A helix-borne phenylalanine, flanked by leucines and charged residues, stood out at the binding site on the target, a nucleotidyltransferase domain-containing protein from Thermoproteota. The binder was a nanobody, numbered here sequentially along its chain. Every structure, and every gain, loss or tie, was computed rather than measured.

Target sequence: MRYYRLDWREREALMEKLRDRVSADGGIVFAYVHGGFLRREFFRDVDVAVWIRDEGEAFQYAVDFSVRLEEELGLPVDVQVLNEAPLPFKFHVFTGGRLIFSRDEELRLRILEGAVKEYLDFKFLTSLIARLA

Starting nanobody, the first template: QVQLVESGGGVVQAGGSLRLSCAASGSTDNILVMAWYRQAPGNVRRLVAAIRTSSNKTNYEDSVRGRFTISRDNAENTVSLQMNSLKPEDTAIYYCNVLQLSSRTGSLEPSWGQGTQVTVSS

Backbone model:
Amino acid sequence: MRYYRLDWREREALMEKLRDRVSADGGIVFAYVHGGFLRREFFRDVDVAVWIRDEGEAFQYAVDFSVRLEEELGLPVDVQVLNEAPLPFKFHVFTGGRLIFSRDEELRLRILEGAVKEYLDFKFLTSLIARLA
Amino acid sequence: QVQLVESGGGVVQAGGSLRLSCAASGSTDNILVMAWYRQAPGNVRRLVAAIRTSSNKTNYEDSVRGRFTISRDNAENTVSLQMNSLKPEDTAIYYCNVLQLSSRTGSLEPSWGQGTQVTVSS
Repeated sequence: MRYYRLDWREREALMEKLRDRVSADGGIVFAYVHGGFLRREFFRDVDVAVWIRDEGEAFQYAVDFSVRLEEELGLPVDVQVLNEAPLPFKFHVFTGGRLIFSRDEELRLRILEGAVKEYLDFKFLTSLIARLA
Repeated sequence: QVQLVESGGGVVQAGGSLRLSCAASGSTDNILVMAWYRQAPGNVRRLVAAIRTSSNKTNYEDSVRGRFTISRDNAENTVSLQMNSLKPEDTAIYYCNVLQLSSRTGSLEPSWGQGTQVTVSS
């Protein structure tokens, strides 16, 4: 398993290149970077979470776009589609990620607020289950 | 950055009432959730009640439902917790919490108060 190490300038340059490439794709509404790339000295890949216009293209973004970004950036990129992602993943992205691009801020805020509502509902439900055990 | 100051804690007999208050100051834009957590000795901090600022919809832990009421004052960026029919098991440090959307990162960031002690005696 290969790990990568980039200093802060290299990471910022890579993020700018990523932003340029992601924003050029009209099917992407907004994107976050998240995971070890943001926080760790050594990381395995760059995690990119995207919200796409047409969820029917989710496989193309998760697989084909990942491969093309890896070719362009010279290191592994893992693209995840947020549209139908599990709630814990969405909330992880919205609390620990960094927004790199958005073309529709009103939609992004609605989705983010929806994830917060679902998270609170889930958290109180799991607390109830633990109490009943 | 937002600063949170809790008040209203104290010692009360079982069956009594207390009202906690938390004032948010500083950079208070884009607060999405205001909440109360509590931590009993030897336990993890647990969510007690939350209110969403866009809708004023509320959520409660089952053990406090019907006894506690969370509310907010939009004009003062204050969240309160009215605690009625208090029981010894409600004894804990109560913490004010907000989730705020950061314009810098585009992500939600939590802020916490210092906590206020609530002690319910038999």

That phenylalanine, F124, lay against the nanobody's L47, N59 and E61, while V33, A50 and R52 covered the target's L120. CDR3 residues 105 to 108 hydrogen-bonded to the target, largely through backbone atoms.

## Round 1: A35->M

Following A35->M, the target was predicted to be bound far worse than by the template. A35, in CDR1, had made no steady contact, and with methionine there was no reliable pose. The contacts did not explain the drop, and the starting design remained the template.

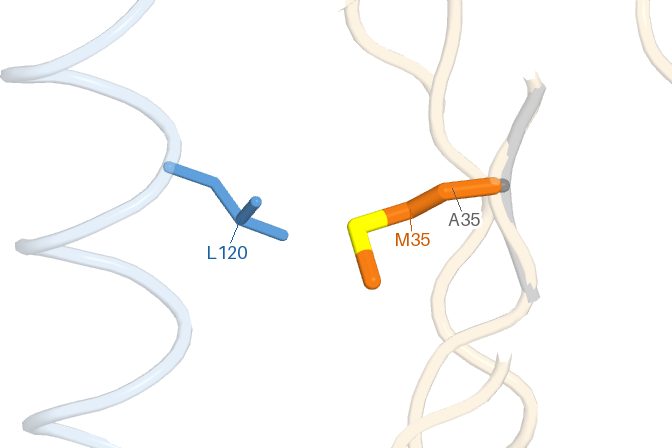
A35->M overlaid on the template's pose near L120, with the old side chain gray, the new one orange and target residues blue. Here and below, any dashes link polar atoms that lie close in one sampled model; only those that persist from model to model count as bonds in the text.

## Round 2: L101->M

Versus the template, the L101->M variant was predicted to be the weaker binder. In CDR3, leucine had only grazed the target's R108, L109 and L112, whereas methionine packed against L109 and L112. Closer contact brought no benefit, perhaps because a flexible side chain costs more to hold still. Leucine stayed.

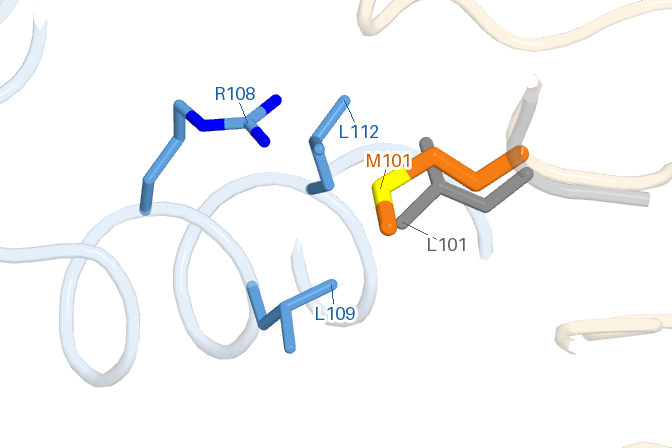
L101->M with the target's R108, L109 and L112.

## Round 3: S107->N

The short version for S107->N: much worse predicted binding. This CDR3 serine had rested on the target's T95 and hydrogen-bonded to the backbone of G97. Asparagine can also donate hydrogen bonds, but it is larger and may not have fitted. No dependable pose emerged, and serine was kept.

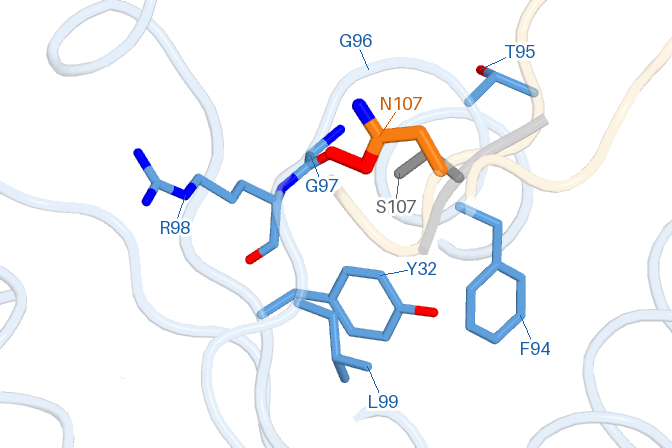
S107->N beside the target's F94, T95, G97 and their neighbors.

## Round 4: L32->F + A50->V

Against the target, the L32->F + A50->V form performed better than the template in the prediction. In CDR1, L32 had merely brushed the target's L112 and E113, but phenylalanine packed on both, plausibly thanks to its broad ring. In CDR2, position 50 traded the target's L120 for F124, and the binder's L108 left T95. Neither mutation could be credited alone, and the pair became the template.

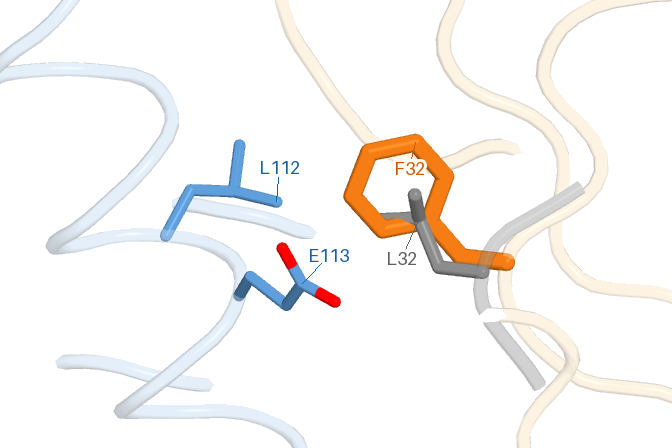
L32->F with the target's L112 and E113.

## Round 5: T105->N + S107->N

Following T105->N + S107->N, modelled binding fell far below the template's. T105, in CDR3, had formed a backbone-to-backbone hydrogen bond with the target's L99, and S107 had bonded to G97. The variant had no trustworthy pose and was dropped. S107->N had already done similar damage alone, so little could be learned about position 105.

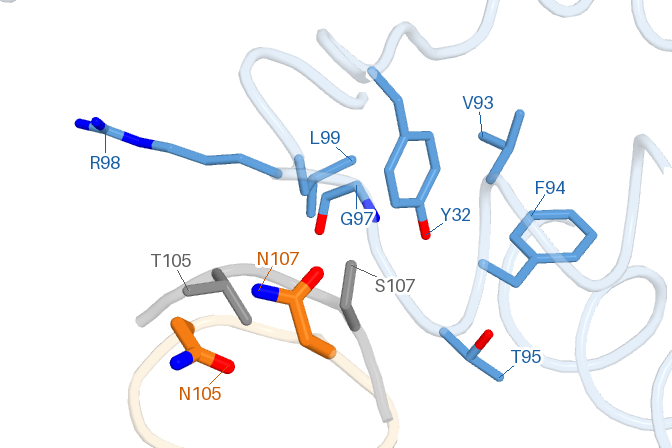
T105->N + S107->N near the target's T95, G97 and L99.

## Round 6: R52->E + L108->H

Versus the template, R52->E + L108->H was predicted to be much the weaker binder. R52, in CDR2, had packed on the target's K117 and L120, despite sharing the lysine's positive charge. L108, in CDR3, had bonded to the backbone of F94 and leaned on L112 and V116.

Glutamate offered a complementary charge but less hydrocarbon for packing, while histidine brought polarity to a greasy patch. Either might have cost the pair its pose, and neither was kept.

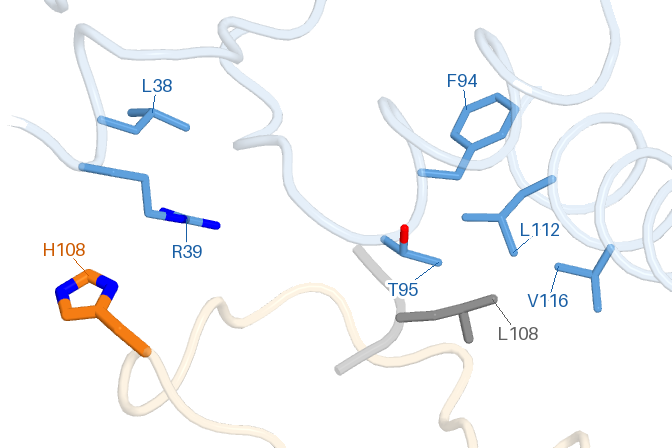
L108->H overlaid on the template's pose near the target's F94, L112 and V116.

## Round 7: G106->R + L108->M

The short version for G106->R + L108->M: a large predicted loss. The backbone of G106, in CDR3, had hydrogen-bonded to the target's Y32 and R108. Arginine added bulk and a like charge there, while methionine reshaped the side chain facing L112 and V116. With no reliable pose, their effects could not be separated, and the template stood.

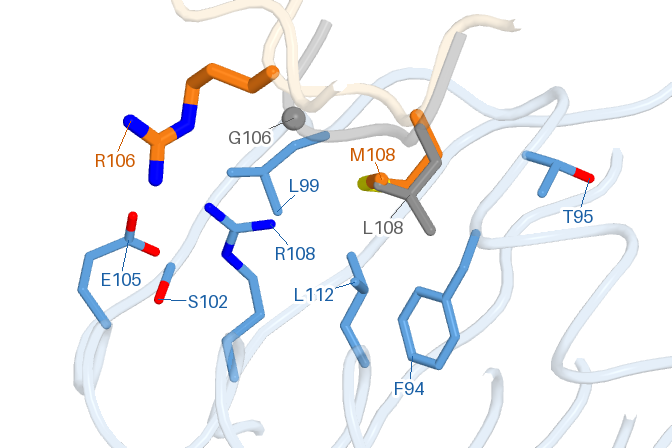
G106->R + L108->M overlaid on the template's pose near the target's F94, R108 and L112.

## Round 8: L99->M + G106->Y

Against the target, the L99->M + G106->Y form was computed to perform far worse than the template. The binder's L99, in CDR3, had scarcely reached the target's F91, whereas G106 had bonded to Y32 and R108. No credible pose remained, and the pair was discarded. Both variants replacing G106 had fared badly, suggesting a need for glycine's smallness or backbone freedom, though each carried another mutation.

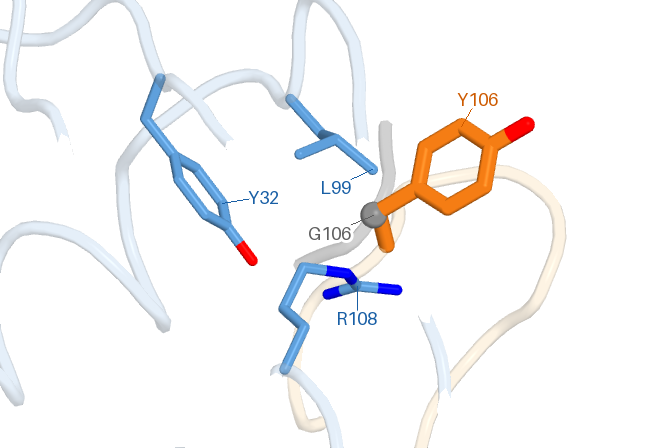
G106->Y with the target's Y32, L99 and R108.

## Round 9: P110->I

Following P110->I, the target was expected to be bound about as well as by the template. Neither side chain at this CDR3 position touched the target steadily, which probably explained the tolerance. Elsewhere, the binder's V50, L99 and L101 gained packing on L120, V116 and L112 respectively, without net benefit. Proline stayed.

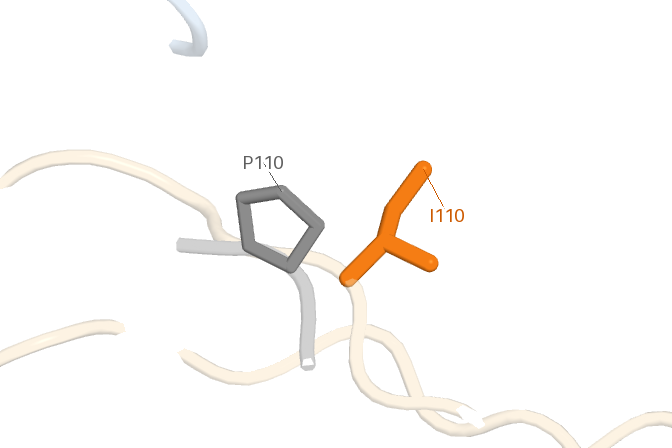
P110->I, with no target residue close enough to be drawn.

## Round 10: S107->F

Versus the template, the S107->F variant was predicted to bind far more weakly. Phenylalanine lacked the hydroxyl that could bond to the target's G97, and its ring presumably needed more room than serine had occupied beside T95. The pose became uncertain, and the mutation was rejected.

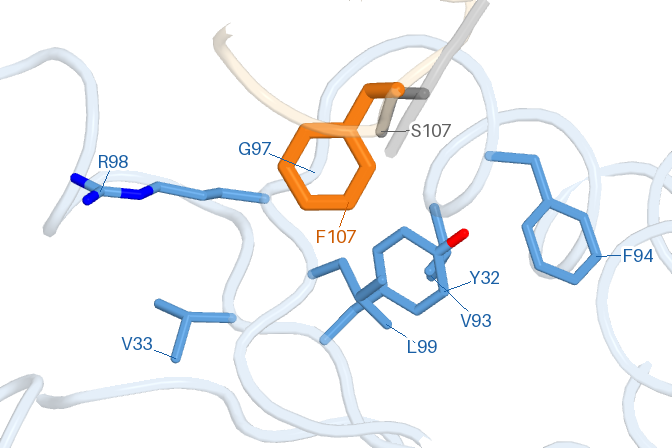
S107->F overlaid on the template's pose near the target's V93, F94 and G97.

## Round 11: S107->E

The short version for S107->E: far poorer modelled binding. Glutamate put a longer, charged side chain where serine had met the target's T95 and G97, and it would normally be unable to donate a hydrogen bond. Again no settled pose was found, so serine remained.

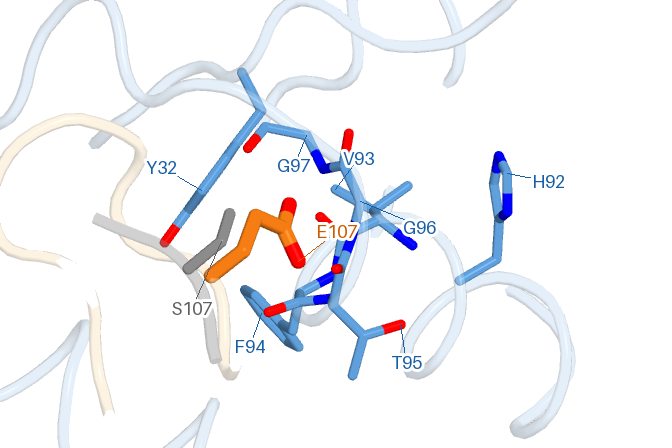
S107->E overlaid on the template's pose near the target's F94, T95 and G97.

## Round 12: V50->A

Against the target, the V50->A form was predicted to outperform the template. Valine had packed only on the target's F124, while the restored alanine met both L120 and F124, perhaps by letting the helix sit closer. The binder's L101 also gained contact with L112 as L108 lost it.

This new template differed from the start only by L32->F, which identified phenylalanine as the useful half of round 4.

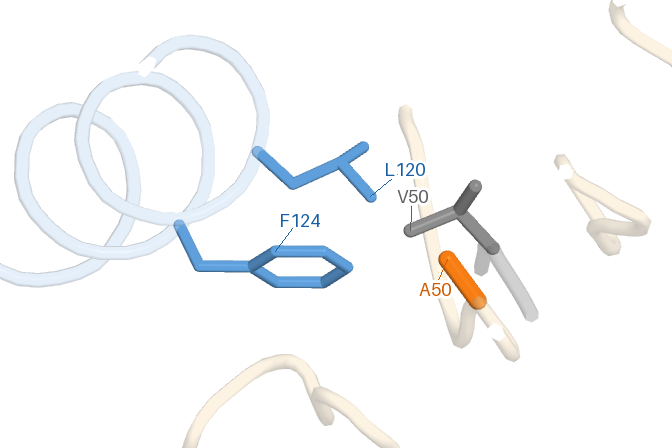
V50->A with the target's L120 and F124.

## Round 13: S107->R

Following S107->R, predicted binding was far worse than the template's. Arginine abolished any clear pose in place of serine's fit against the target's T95 and G97, and was not kept. Neutral polar, aromatic, acidic and basic replacements had all fared alike, pointing to their greater size as the likely shared problem.

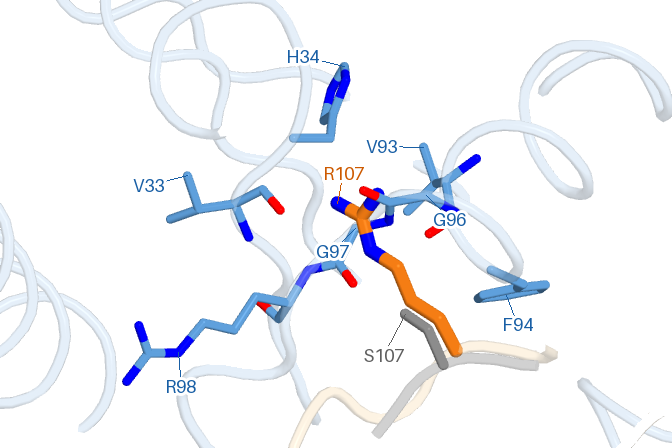
S107->R overlaid on the template's pose near the target's F94, G97 and R98.

## Round 14: A35->M

Versus the template, the A35->M variant was predicted to be the stronger binder. Alanine had lacked steady contact, while methionine lightly touched the target's L120, and the binder's V33 shifted from L120 to V116. The variant became the template.

The same mutation had been very damaging in round 1, when position 32 was leucine. F32 may have steadied a pose that could accommodate methionine, although the contacts did not establish this.

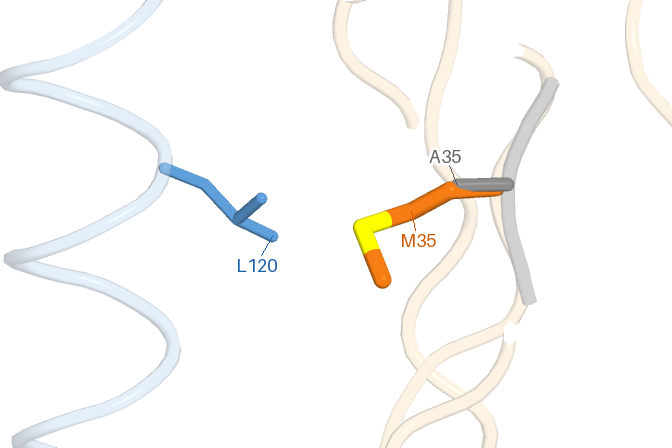
A35->M with the target's L120.

## Round 15: S54->R

The short version for S54->R: little predicted change. In CDR2, serine had only skimmed the target's E113, whereas arginine packed against it and formed a salt bridge. The binder's R52 also picked up V116. The cost of shedding water and restraining arginine may have offset these gains, and serine stayed.

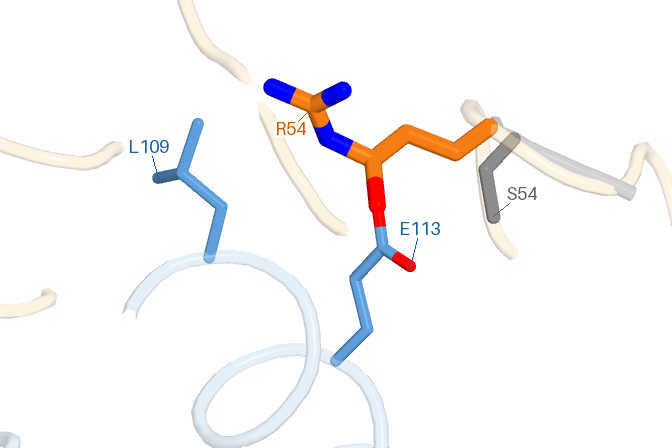
S54->R with the target's L109 and E113.

## What the predictions favored

The best design came from round 14 and carried L32->F + A35->M. It was predicted to bind far better than the start, with a confidently modelled interface.

Final nanobody: QVQLVESGGGVVQAGGSLRLSCAASGSTDNIFVMMWYRQAPGNVRRLVAAIRTSSNKTNYEDSVRGRFTISRDNAENTVSLQMNSLKPEDTAIYYCNVLQLSSRTGSLEPSWGQGTQVTVSS

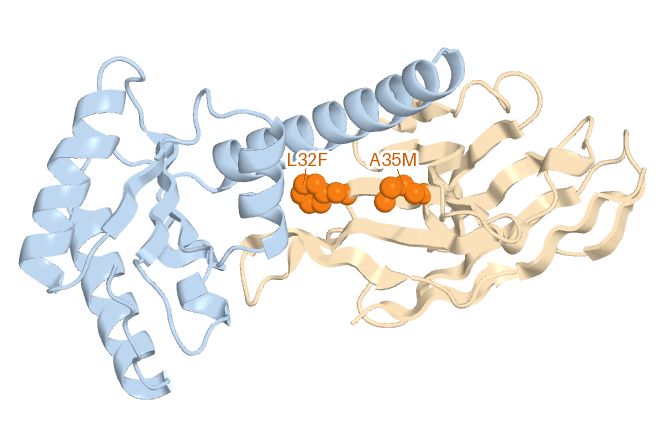
The final complex, with the target pale blue, the binder pale orange and side chains differing from the start as orange spheres.

Along the target's helix, the predictions favored an aromatic ring at binder position 32 against L112 and E113, and a small alanine at 50 against L120 and F124. Methionine at 35 helped only with F32 present. The binder's L47, N59 and E61 surrounded F124 and its D62 paired with R131, though these positions went untested.

In CDR3, the predictions favored leaving residues 105 to 108 intact, with their hydrogen bonds to the target's Y32, F94, G97, L99 and R108. The clearest preference was for a small serine at 107. Glycine at 106, leucine at 108 and CDR2's arginine at 52 also seemed worth keeping, on the weaker evidence of paired mutations. The main thing to avoid was extra bulk at 106 or 107, and neither methionine at 101 nor a salt bridge to E113 offered a predicted gain.